Target: Fido domain-containing protein from Bacillales

Target sequence: MSPFFLTAEMAILINHKVILEHSADEQTGVKDHTLLDSALKRPQQSLFGEDAYPSVHGKAASLLESLAQNHAFYNANKRTALMCTAVFFRYNGYHMRFSSPQVEEDFIVDVVNHRYSLDEIAALLEQNTFIP

Starting minibinder: MTEEERRRRRAAFYDDPDVDPGSTWSSEYRDRVVDEVIEVISNAEGLAALDDETKPLLEKLLAAR

Structure prediction before any mutation:
């Protein structure tokens, strides 16, 4: 079964939705399409014909980290990263659930502040996802 | 966590120093948005078909503001 990967159109849709809840006046949309494309393609990177991120959680971590840190959108990069990752998990057979909204918020702020390695992000995502 | 520290972390999450202390990124909100996005994608019939079909669905979602 081929893994699912998000497209730019899906990420743009998600950015629009998350901004509407908090502030309809925040500018939606892509600030840098090259950075967006890079983040969305990272989960499917290969080296010498081998998958750079073989597990679903490693792929999700690479997506989350790049979207959260590279500022491809004008606004809501953290919220967009979390939501894109949740959609990615759903299409890959997982549901993402943190123990509280504060834990989820603190997690992404810590990711942006470079508090975790990629392997640590993947491990935290594994602890906070399940197969329904 | 102190009240001031909580406020600083919420402000960092929203990139907004004036965020309402009562505002919450809820599991219910996240699940609802995920369901809505999946609904749009499912009606567009797969990733490869989305170039021409995604634009109308994206426009519908943006128009629902």
């Amino acid at each position: 079964m081929s893994p699912f990967f998000l497209t730019a159109e899906m990420a743009i849709l998600i950015n629009h939705k998350v901004i509407l809840e908090h502030s309809a006046d925040e500018q939606t949309g892509v600030k840098d399409h090259t950075l967006l494309d890079s983040a969305l393609k990272r989960p499917q990177q290969s080296l010498f014909g081998e998958d750079a991120y073989p597990s679903v959680h490693g792929k999700a971590a690479s997506l989350l980290e790049s979207l959260a840190q590279n500022h491809a959108f004008y606004n809501a990069n953290k919220r967009t990263a979390l939501m894109c990752t949740a959609v990615f998990f759903r299409y890959n057979g997982y549901h993402m659930r943190f123990s509280s909204p504060q834990v989820e918020e603190d997690f992404i702020v810590d990711v942006v502040n470079h508090r975790y390695s990629l392997d640590e992000i993947a491990a935290l995502l594994e602890q906070n996802t399940f197969i329904p | 966590m102190t009240e001031e520290e909580r406020r600083r972390r919420r402000a960092a999450f929203y990139d907004d120093p004036d965020v309402d202390p009562g505002s919450t990124w809820s599991s219910e909100y996240r699940d609802r948005v995920v369901d809505e996005v999946i609904e749009v994608i499912s009606n567009a019939e797969g990733l490869a078909a989305l170039d021409d079909e995604t634009k109308p669905l994206l426009e519908k979602l943006l128009a629902a503001r």

All structures and changes in binding described here are computed predictions, not measurements.

## Variant 1

Binder Y14 touches target H22 and R79, D15 pairs with target K78, R6 grazes target Q102, and L61 has no steady partner. Is binding preserved in R6T/Y14T/D15K/L61D?

Prediction: No, it's reduced. No reliable complex emerges. Placing lysine near target K78 may cause repulsion, but no mutation can be blamed individually.

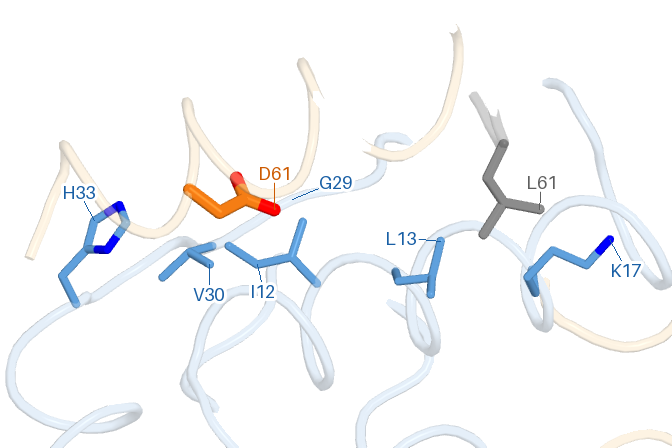
L61D overlaid on the earlier pose near target I12, L13 and V30, with the old side chain gray, the new one orange and target residues blue. These views use one predicted model apiece and draw its polar contacts as dashes; only those that persist from model to model count as bonds in the text.

## Variant 2

Binder L58 rests against target L13. If we swap in L58V, does the binder hold on any differently?

Prediction: Not really. Valine still reaches target L13, so the shorter side chain seems sufficient. The starting design remains the current lead.

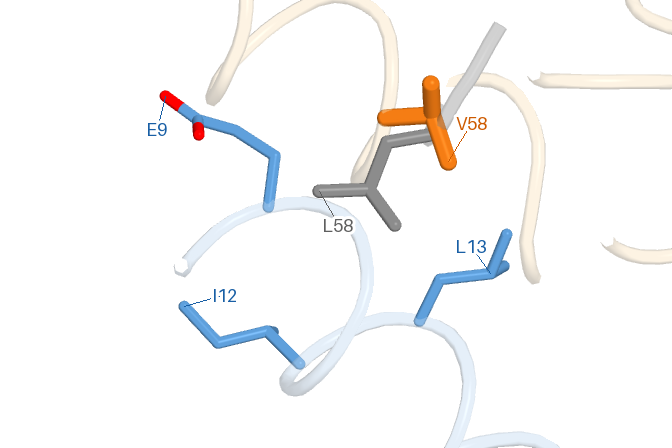
L58V beside target E9, I12 and L13.

## Variant 3

Binder W25 lies against target R79, L82 and M83 and hydrogen-bonds to E104. Binder V34 touches target A86, V87 and R90, while D20 lacks a steady partner. Does D20I/W25Q/V34P raise binding?

Prediction: It doesn't; it lowers it sharply. The binder cannot be placed reliably. Losing the large ring or putting proline in a helix could be responsible.

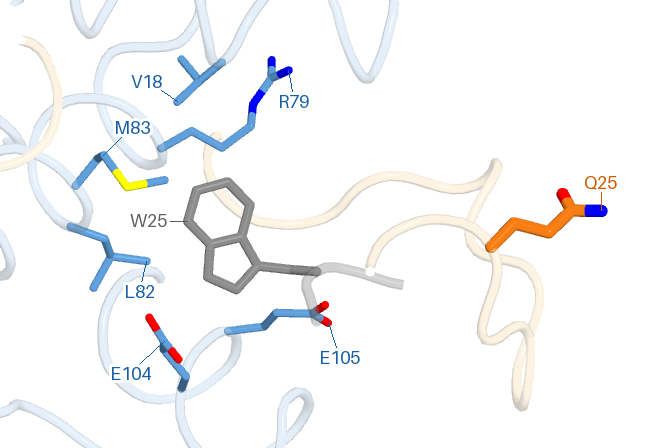
W25Q overlaid on the earlier pose near target R79, L82, M83 and E104.

## Variant 4

Binder I41 touches target M10 and Y91, two helical turns beyond V34. Would V34P/I41V help or hurt the interaction?

Prediction: Neither, really. P34 keeps valine's partners and adds target M83, while V41 retains only target M10. Proline seems tolerated here, shifting suspicion for variant 3 toward W25Q.

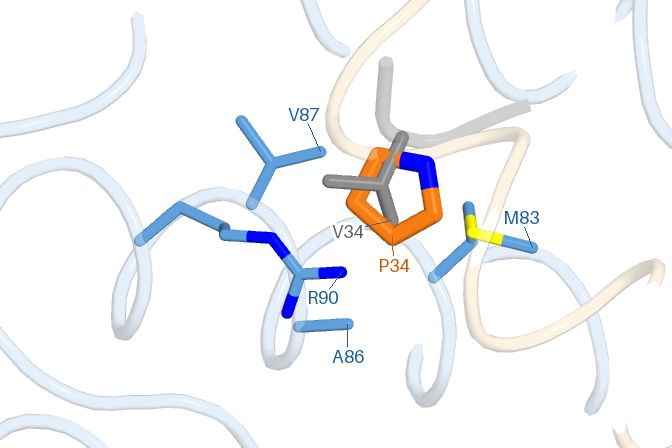
V34P beside target M83, A86, V87 and R90.

## Variant 5

Binder A12 contacts target K78 and V109, S27 grazes target R97, and V37 touches target L13, I14 and V87. Is A12S/S27D/V37F an upgrade over the current lead?

Prediction: Yes, and it becomes the current lead. S12 adds a hydrogen bond to target K78, D27 bonds to the backbone of target F98, and F37 extends to target M10. Both polar contacts and fuller hydrophobic packing may contribute.

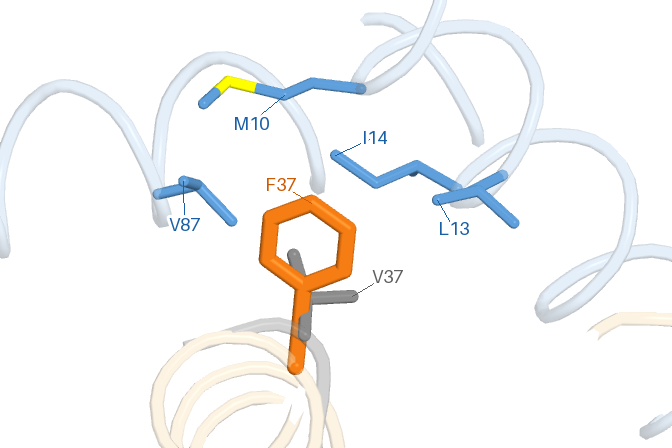
V37F beside target M10, L13, I14 and V87.

## Variant 6

Binder Y14 contacts target H22 and R79, while W25 sits among target V18, R79, L82, M83 and E104. Is Y14E/W25K expected to enhance or reduce affinity?

Prediction: Expected to reduce it greatly. No dependable pose is found. Flexible, charged side chains probably replace these aromatic surfaces poorly.

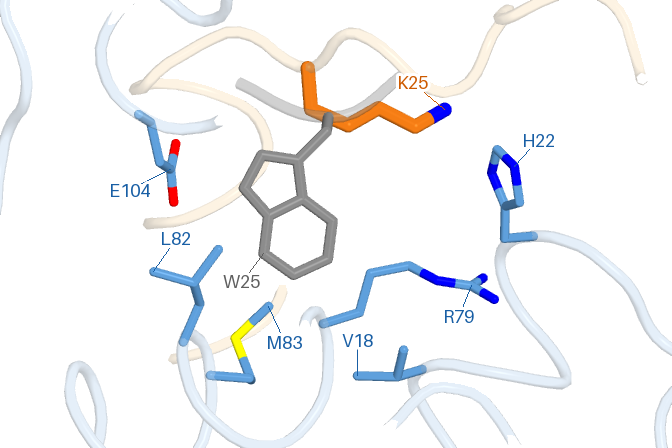
W25K beside target V18, R79, L82, M83 and E104.

## Variant 7

Binder F37 covers target M10, L13, I14 and V87, I38 touches target R90 and Y91, and T54 grazes target L13. Is binding preserved in F37W/I38Y/T54V?

Prediction: No, it's reduced. The binder's placement is uncertain, so crowding by the larger neighboring rings is only a possibility.

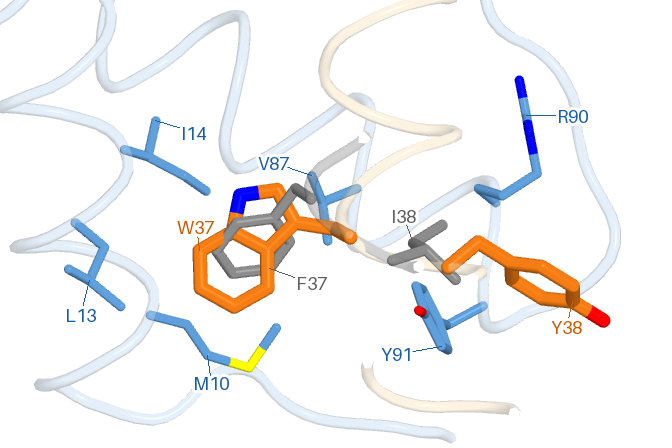
F37W/I38Y beside target M10, L13, V87, R90 and Y91.

## Variant 8

Binder W25 combines nonpolar packing with a hydrogen bond to target E104. With W25Q alone, does the binder hold on any differently?

Prediction: Yes, it loses much of its hold. No convincing complex remains. Glutamine can hydrogen-bond, but like lysine it lacks tryptophan's broad ring, which likely anchors this loop.

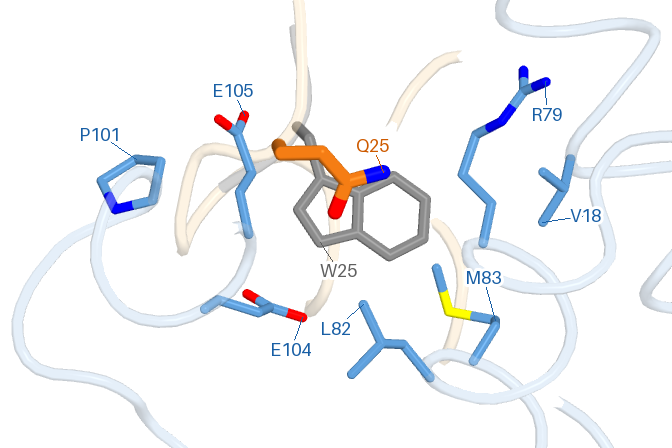
W25Q beside target V18, R79, L82, M83 and E104.

## Variant 9

Binder V19 grazes target H22, and L58 touches target L13. Does V19P/L58V raise binding?

Prediction: It does, and both mutations join the current lead. Their contacts are unchanged and don't explain the gain. Since L58V was neutral earlier, proline may be helping by stiffening its loop.

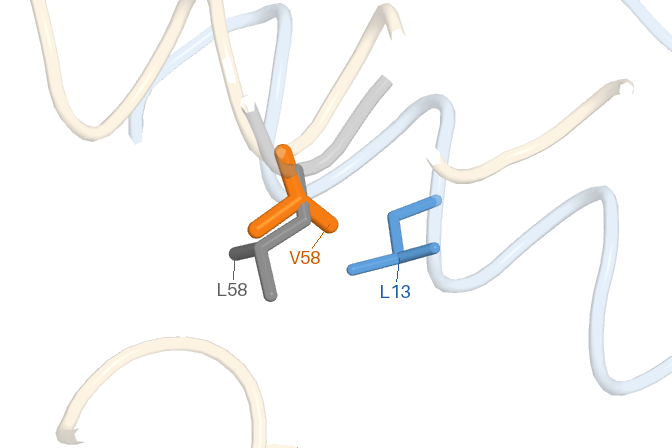
L58V beside target L13.

## Variant 10

Binder loop residues P21, A44 and A49 have no steady partners, while L61 now touches target E9 and M10. Would P21E/A44G/A49F/L61E help or hurt?

Prediction: Help; this becomes the current lead. F49 lies against target L13, I14 and K17, and E61 hydrogen-bonds to target H16 and the V30 backbone. Binder L50 also joins the interface, while E21 and G44 stay out of it. Broader coverage of this target helix may explain the combined gain.

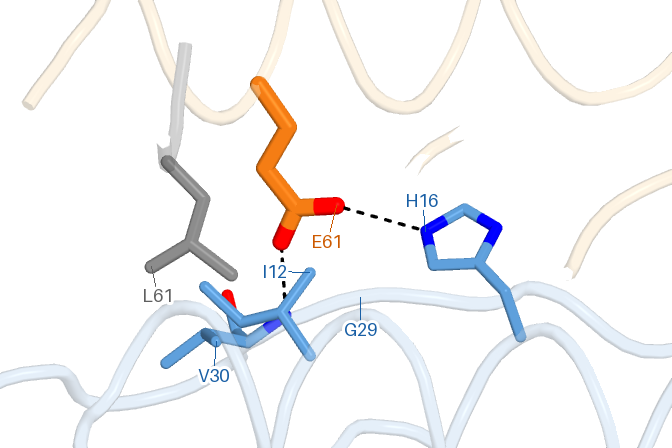
L61E near target I12, H16, G29 and V30, with the old binder overlaid on the new pose.

## Variant 11

Binder T54, in the third helix, now rests on target H16. Is T54S an upgrade for binding?

Prediction: Yes, and it is carried forward. S54 only brushes target H16 and L20, while binder V58 gains contact with target I12. Removing a methyl group may let the helix settle more comfortably.

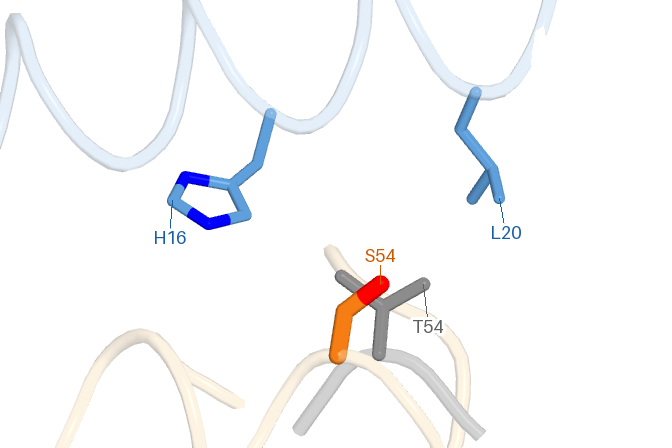
T54S beside target H16 and L20.

## Variant 12

Binder R9 forms salt bridges with target D106 and D110. Binder R30 pairs with target E104 and bonds to the M96 backbone. Is R9Y/R30Y expected to enhance or reduce affinity?

Prediction: Expected to reduce it greatly. Y9 hydrogen-bonds to target R115 and Y30 to target E104, but the salt bridges disappear. This acidic surface probably prefers positive partners.

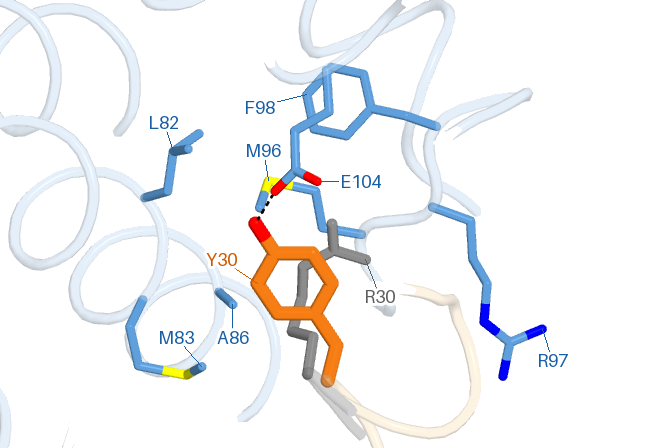
R30Y beside target M83, A86, M96 and E104.

## Variant 13

Binder F37 and F49 both cover target L13 and I14, D15 now pairs with target R79, and T24 grazes target H22. Is binding preserved in D15G/T24A/F37L/F49Q?

Prediction: No, it's greatly reduced. L37 retains only target I14, Q49 has no steady partner, and G15 loses the salt bridge. Lost packing and charge pairing may both matter.

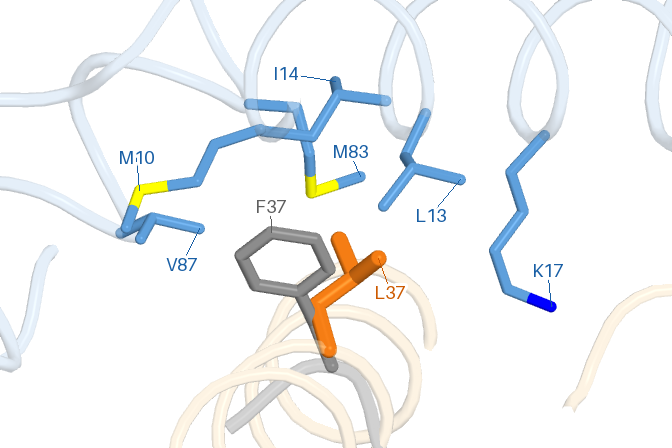
F37L beside target M10, L13, I14 and V87.

## Variant 14

Binder F37 touches target M10, L13, I14 and V87, while G46 brushes target L13. With F37M/G46Q, does the binder hold on any differently?

Prediction: Not really, so the current lead stays. M37 keeps the same partners, and Q46 meets target E9 and L13. A long, flexible hydrophobic side chain apparently can replace the ring, though Q46 may compensate.

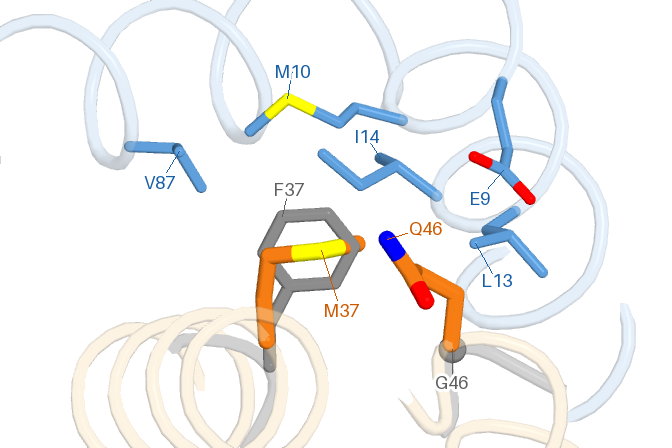
F37M/G46Q beside target E9, M10, L13, I14 and V87.

## Variant 15

Binder R10, in the first helix, forms a salt bridge with target E105. Does R10H raise binding?

Prediction: It doesn't; binding is about flat, and the mutation is not kept. Histidine touches and hydrogen-bonds to target E105, which may offset the lost bridge.

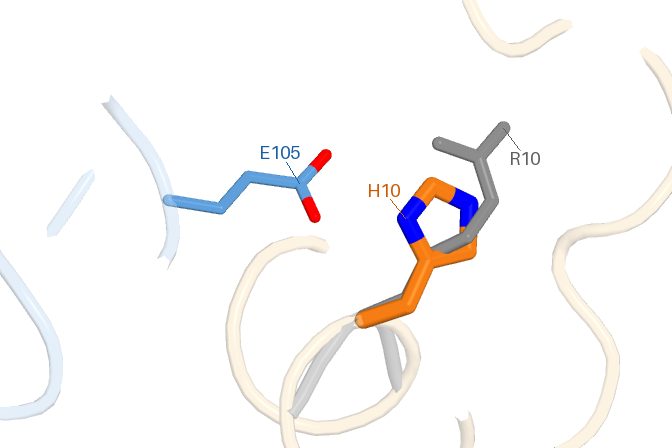
R10H beside target E105.

## Variant 16

Binder F13 nestles among target R79, L82, E105 and I108, while E61 contacts target I12, G29 and V30. Would F13N/E61T help or hurt?

Prediction: Hurt, badly. The binder shifts, with N13 merely grazing target N113 and T61 touching target M10. Losing both an aromatic anchor and the hydrogen bond to target V30 plausibly unsettles the interface.

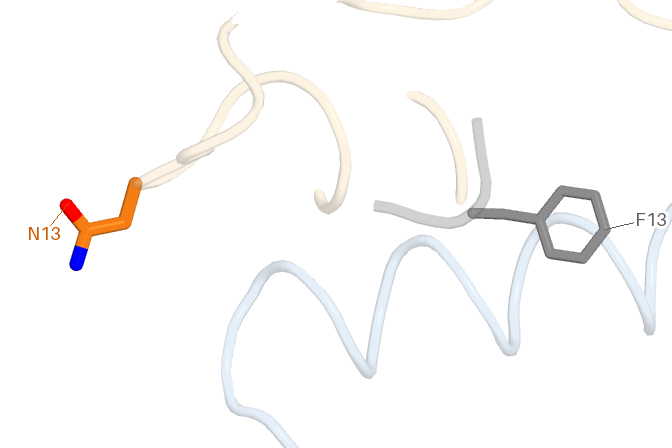
F13N with the old binder overlaid on the new pose and no target residue close enough to draw.

## What this target wants

The best design is variant 11, predicted to bind far better than the start, with a confidently modelled interface. It carries A12S/V19P/P21E/S27D/V37F/A44G/A49F/T54S/L58V/L61E.

Final sequence: MTEEERRRRRASFYDDPDPDEGSTWSDEYRDRVVDEFIEVISNGEGLAFLDDESKPLVEKELAAR

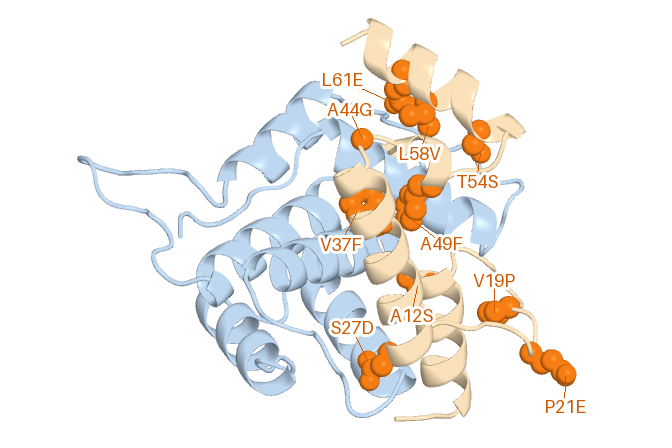
The final complex, with the target pale blue, the binder pale orange and side chains that differ from the start as orange spheres.

The predictions favor large hydrophobic anchors on two patches. Around target R79 and L82, keep binder W25, the best-supported requirement, and probably F13 and Y14. Around target L13 and I14, favor phenylalanine or methionine at binder position 37 and phenylalanine at 49, although that evidence comes from combined mutations.

Around these anchors, the predictions favor complementary polar groups: binder R9 and R30 facing target D106, D110 and E104, and binder D27 and E61 accepting backbone hydrogen bonds. Serine is preferred over threonine at binder position 54, near target H16.

Avoid making the aromatic anchors polar, replacing R9 and R30 together with tyrosine, or enlarging binder positions 37 and 38 together. Each accompanies weaker predicted binding.